# Changing a nanobody against a DUF1987 protein

The target is a DUF1987 domain-containing protein from Bacteroidales.

Target sequence: MDTLKIEEKLDSPMVFADAQNGYFEIKGKSLPEDAVEFYTPLDKYVAEYIKNPQPKTVFNLKLEYLNTSSSKKILDIISHFEKLPSQGYEVELNWYHRDDDQDMIDEGIEFAHMTTLKVNFIAEQ

Starting nanobody, numbered sequentially along the chain: DVQLVESGGGLVQAGGSLRLSCAASGFTFSDASMYWGRQAPGKGREWVSGILADTGLTAYASSVKGRFTISRDNAKNTLYLQMNNLKPEDTALYYCAKRQGKGSKGAYWGQGTQVTVSS

A model of the two together, with the target as the first chain:
């Protein structure tokens, strides 16, 4: 599978997906006008990836802001990975946060309780 | 005035346990999401754990998950951190913190309580 890259813009995040290395990243502010349309390429990419996943998958969420529609779409995308641990694959889901951004810490806590995946909280430098 | 007073720190051997307390005053405790942070010598502050006011949901930094447990007693206006299987790298000044308000950056935090874990 080829790498998926979406360029970061003012109100939409960077998206990077690399099936060969089992690496996925979303970074920046997620305020797209149509979250379904924005996230559909990543959703399709992940749906194909999970058919032949790497032994270890890393998904990094480096969000500066996250609206409700984006949160729902990201959770839908993450749900594709939820069966992988029971099949013997490792899934590392990382929520990056600034220590002084308590809104994003709180968002991460709520996010972690809406998925069966283990979510790691990581302080940004 | 918001006041947060940490206690329960001390010297403990690796593998040991400590329970930290944070006595809170000057705000409606049950309405506030609360956090533990720590600062090791020569390093910046690190978020350790949080507990949401409205849902009671908790989360932990990856370095402490499975070993530390955050809890709160709203009747006593007290936040707790149970720390088990302590390691030398857990040595730090531990602070409780309160969210300033929705949409705000930063937090109110206390003076801290020292935890020292010897090998």
């Amino acid at each position: 599978m080829d790498t998926l890259k979406i360029e970061e813009k003012l109100d939409s995040p960077m998206v990077f997906a690399d099936a060969q290395n089992g690496y996925f990243e979303i970074k920046g502010k997620s305020l797209p006008e149509d979250a379904v349309e924005f996230y559909t390429p990543l959703d399709k990419y992940v749906a194909e990836y999970i058919k032949n996943p790497q032994p270890k998958t890393v998904f990094n969420l480096k969000l500066e802001y996250l609206n409700t529609s984006s949160s729902k779409k990201i959770l839908d995308i993450i749900s594709h990975f939820e069966k992988l641990p029971s099949q013997g694959y490792e899934v590392e889901l990382n929520w990056y946060h600034r220590d002084d951004d308590q809104d994003m810490i709180d968002e991460g806590i709520e996010f972690a309780h809406m998925t069966t995946l283990k979510v790691n909280f990581i302080a940004e430098q | 005035d918001v006041q947060l007073v940490e206690s329960g720190g001390g010297l403990v051997q690796a593998g040991g346990s400590l329970r930290l307390s944070c006595a809170a005053s000057g705000f409606t405790f049950s309405d506030a999401s609360m956090y533990w942070g720590r600062q090791a010598p020569g390093k910046g502050r690190e978020w350790v754990s949080g507990i949401l006011a409205d849902t009671g949901l908790t989360a932990y930094a990856s370095s402490v998950k499975g070993r530390f447990t955050i809890s709160r007693d709203n009747a006593k206006n007290t936040l707790y951190l149970q720390m088990n299987n302590l390691k030398p790298e857990d040595t730090a000044l531990y602070y409780c913190a309160k969210r300033q308000g929705k949409g705000s950056k930063g937090a109110y935090w206390g003076q801290g309580t020292q935890v020292t874990v010897s090998s």

Every structure and outcome here comes from a computer model, with nothing measured at the bench.

## Round 1: G50L and A107Y

The binder's Gly50 in CDR2 grazes target Ile109, and its Ala107 in CDR3 brushes target Gln102. What happens when both grow?

Prediction: The variant binds worse. No reliable pose emerges, and although crowding is plausible, neither change can be singled out.

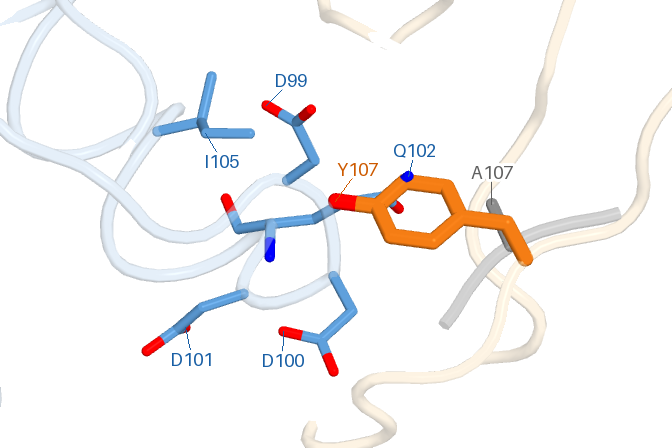
A107Y overlaid on the earlier pose, old side chain gray and new orange, with target Asp99, Asp100, Asp101, Gln102 and Ile105 blue. Dashes in these pictures mark polar contacts in a single prediction; the text follows the consensus of the predictions, so the two can differ.

## Round 2: G50V

What if Gly50, at the edge of target Ile109, alone becomes valine?

Prediction: Binding is worse, and the pose is uncertain. With leucine also part of a losing variant, this position may have little room for a side chain.

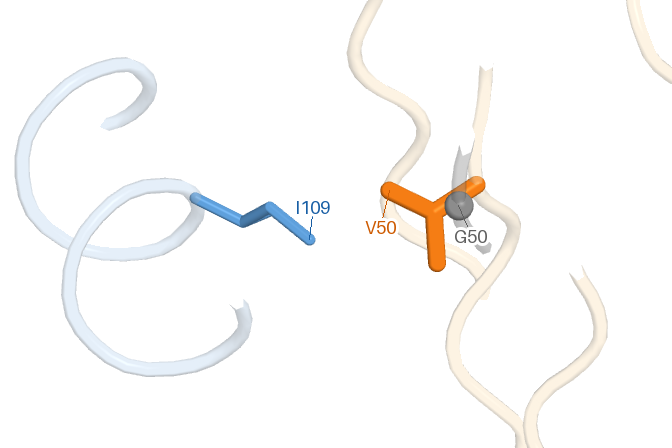
G50V beside target Ile109.

## Round 3: L57R

Leu57 in CDR2 rests against target His113, on a helix. How does arginine compare?

Prediction: Binding stays about the same. Arg57 keeps that contact and adds a salt bridge to target Glu110, but binder Gly103 loses its backbone hydrogen bond to target Asp103. Gain and loss may cancel.

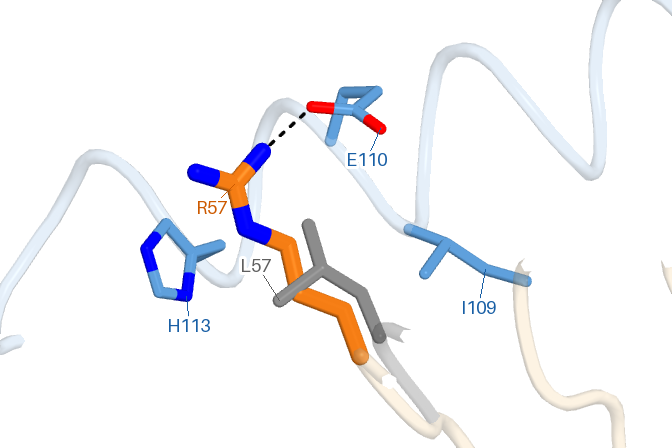
L57R with target Ile109, Glu110 and His113.

## Round 4: T58E

Thr58 in CDR2 hydrogen-bonds to target His113 through its backbone. Does glutamate make a difference?

Prediction: Binding is essentially unchanged. Glu58 makes the same bond, probably because a backbone contact depends little on the side chain.

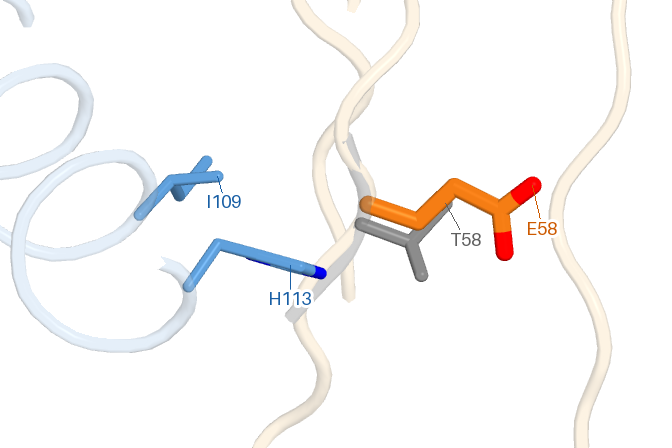
T58E with target Ile109 and His113.

## Round 5: Q100Y and G106H

In CDR3, Gln100 has no lasting target contact, while Gly106 shares a backbone hydrogen bond with target Asp100. What do two aromatic rings do here?

Prediction: The variant binds about as well as the running best. Its pose is uncertain, so contacts cannot explain the tie.

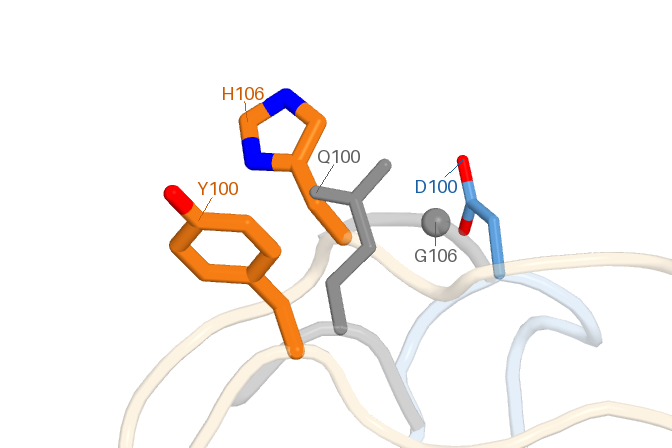
G106H and Q100Y with target Asp100.

## Round 6: L52D and A59L

In CDR2, Leu52 lies against target Asp106, Ile109 and Glu110, and Ala59 against target Ile109 and Phe121. How do aspartate and leucine fare in their places?

Prediction: The pair binds worse, with no dependable pose. Asp52 may be repelled by the target's acidic residues, or Leu59 may be too large.

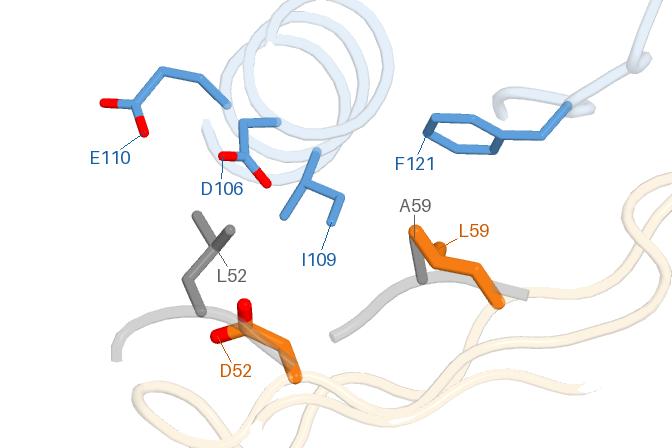
A59L and L52D with target Asp106, Ile109, Glu110 and Phe121.

## Round 7: Y35L and A107Q

The starting design is still the running best. Its Tyr35 in CDR1 touches target Gln102 and hydrogen-bonds to target Asp106, while its Ala107 skims that same glutamine. What comes of changing both?

Prediction: This variant binds better and becomes the running best. Leu35 still touches target Gln102 but lacks the hydrogen bond, and Gln107 only grazes that residue. The contacts reveal neither the reason for the gain nor which change supplies it.

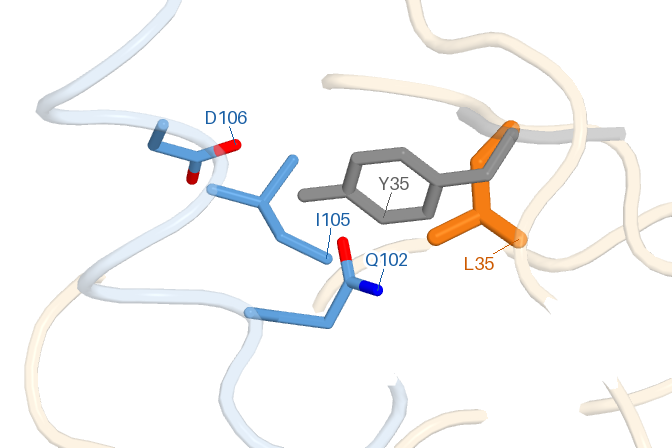
Y35L with target Gln102, Ile105 and Asp106.

## Round 8: L52W and K102D

Binder Leu52 covers target Asp106, Ile109 and Glu110, and Lys102 in CDR3 just reaches target Asp103. What follows from enlarging the first and reversing the second's charge?

Prediction: Binding is far worse, and no clear pose results. Tryptophan may crowd the helix, while aspartate may be repelled by the acidic surface. Either could be responsible.

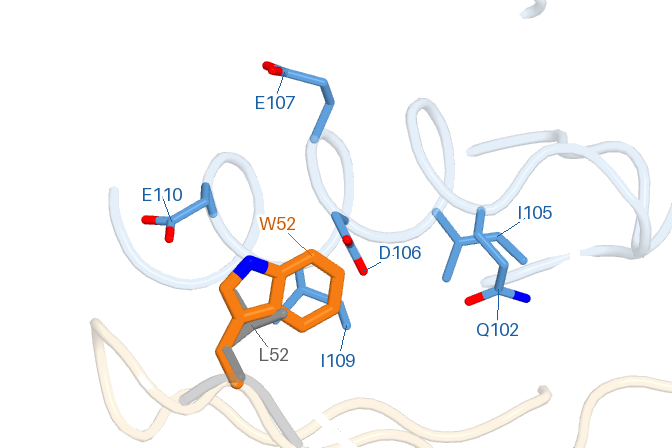
L52W overlaid on the earlier pose, with target residues including Asp106, Ile109 and Glu110.

## Round 9: A59L

Binder Ala59 nestles against target Ile109 and Phe121. How does leucine do as the only change?

Prediction: It binds far worse, with an unresolved pose. Leucine suits hydrophobic neighbours chemically, so size is the likelier problem, consistent with round 6.

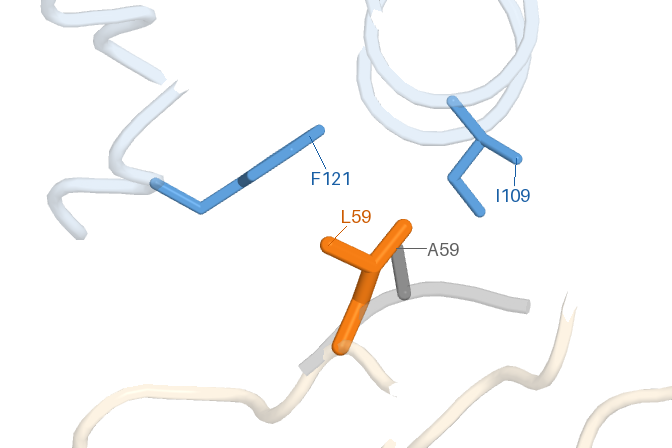
A59L with target Ile109 and Phe121.

## Round 10: R99N and G103R

Arg99 in CDR3 leans on target Gln102 and forms salt bridges with target Asp103 and Asp106. Binder Gly103 hydrogen-bonds to target Asp103 through its backbone. What if the arginine moves along the loop, leaving asparagine behind?

Prediction: The result is far worse binding, without a trustworthy pose. Losing the salt bridges is a plausible cause, though replacing the flexible glycine may also matter.

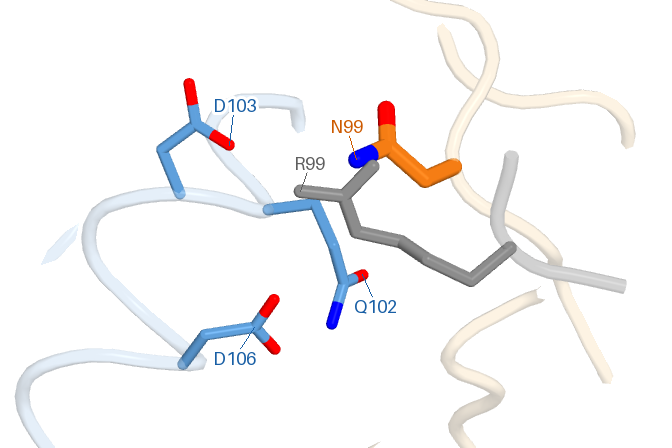
R99N with target Gln102, Asp103 and Asp106.

## Round 11: T55S

Thr55 in CDR2 makes no consistent contact with the target. Does its methyl group matter?

Prediction: Serine binds about the same, so threonine stays. Ser55 likewise finds no steady partner, and binder Leu57 loses a contact it has with target Glu110 in the running best, apparently at little cost.

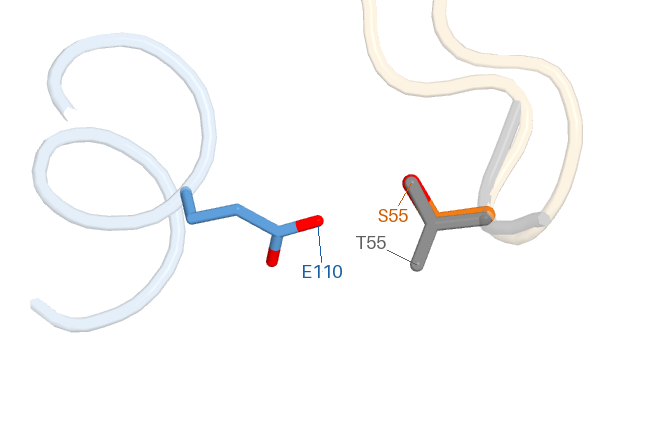
T55S near target Glu110.

## Round 12: G103D

Binder Gly103 meets target Asp103 with a backbone hydrogen bond. What does adding an acidic side chain do?

Prediction: The nanobody binds worse. The bond disappears, and the new aspartate holds no stable target contact. Like charges may repel, or the loop may need glycine's flexibility, which would also fit round 10.

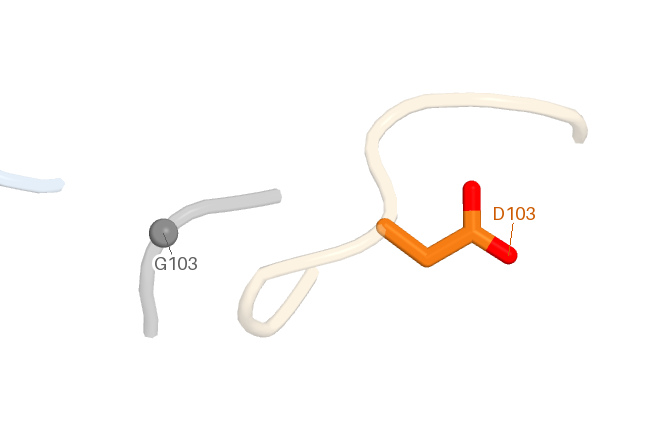
G103D with the old binder overlaid on the new pose and no target residue close enough to draw.

## Round 13: R99L

Binder Arg99 touches target Gln102 and pairs with target Asp103 and Asp106. How does an uncharged, hydrophobic leucine compare?

Prediction: Leucine binds far worse, and the model cannot place the binder with confidence. Neither leucine nor asparagine can form salt bridges, which suggests that positive charge matters at this spot.

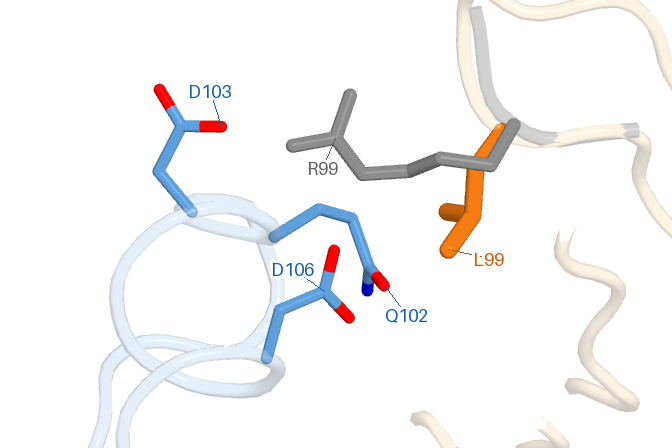
R99L overlaid on the earlier pose, with target Gln102, Asp103 and Asp106.

## Round 14: L57A

In the running best, Leu57 lies against target Glu110 and His113. What happens when it shrinks to alanine?

Prediction: Binding is far better, and the change carries forward. Ala57 still touches target His113, and binder Thr55 now joins it. A short side chain may let CDR2 settle closer to the helix than leucine or arginine allows.

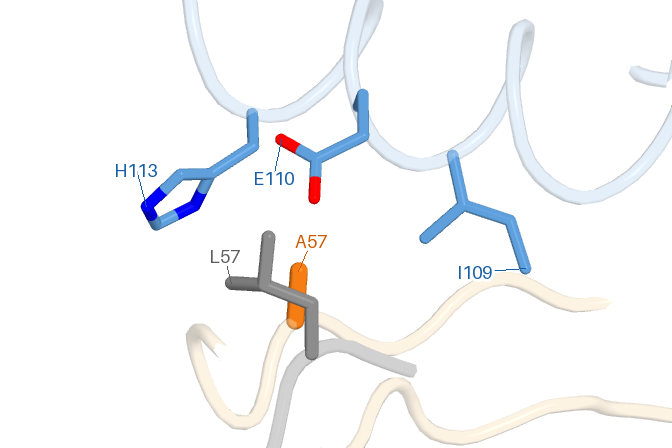
L57A with target Ile109, Glu110 and His113.

## Round 15: Q107A

Binder Gln107 now sits against target Gln102. What does a return to alanine bring?

Prediction: The variant binds far better and takes over as the running best. Ala107 has no steady target contact, but binder Trp47 regains a backbone hydrogen bond to target Asp99. Binder Lys105 also picks up contact with target Asp101 and a backbone-to-backbone hydrogen bond with target Gln102. Removing bulk probably lets these neighbours approach.

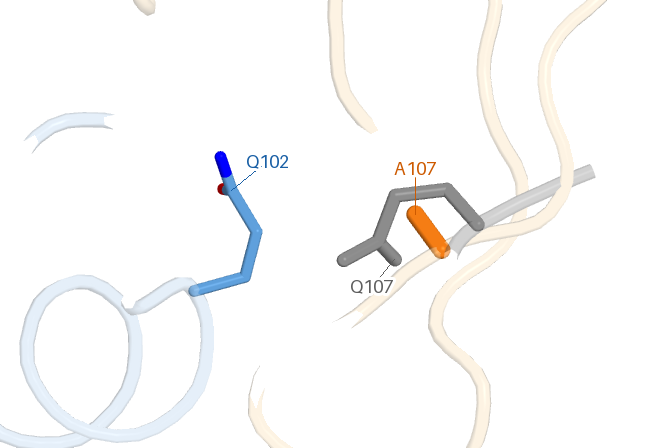
Q107A beside target Gln102.

## What this target wants from a binder

The best design overall comes from round 15: DVQLVESGGGLVQAGGSLRLSCAASGFTFSDASMLWGRQAPGKGREWVSGILADTGATAYASSVKGRFTISRDNAKNTLYLQMNNLKPEDTALYYCAKRQGKGSKGAYWGQGTQVTVSS

It differs from the start only by Y35L and L57A, and is predicted to bind far better.

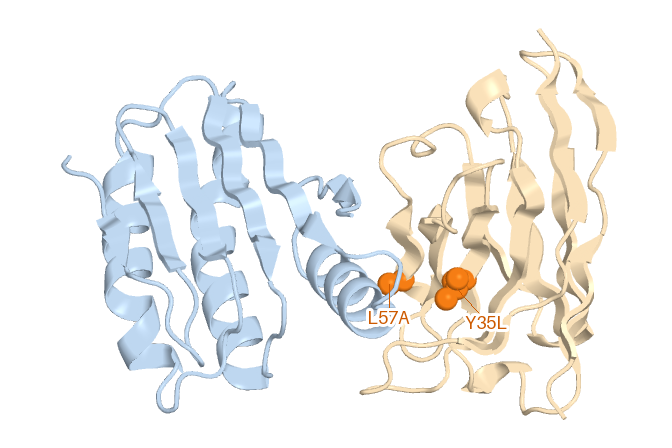
The final complex, target pale blue and binder pale orange, with side chains that differ from the start as orange spheres.

The predictions favor arginine at binder position 99, facing the acidic Asp103 and Asp106 of the target helix. Hydrophobic contacts accompany it: binder Leu52 and Ala59 meet target Ile109, and binder Leu35 touches target Gln102. Framework Trp47, never varied here, covers target His97, Ile105 and Phe121.

Hydrogen bonds complete the modelled interface. Binder Gly103 and Lys105 use their backbones to reach target Asp103 and Gln102, while framework Ser62 and Lys65 bond to the backbone of target Phe121 and Val119.

The predictions also favor small residues on the binder: alanine at 57, 59 and 107, and glycine at 50 and 103. They argue against adding bulk at 50 or 59, removing the charge at 99, or placing an acid at 103. Aspartate and tryptophan at 52 look unfavorable too, although each appears only alongside another change.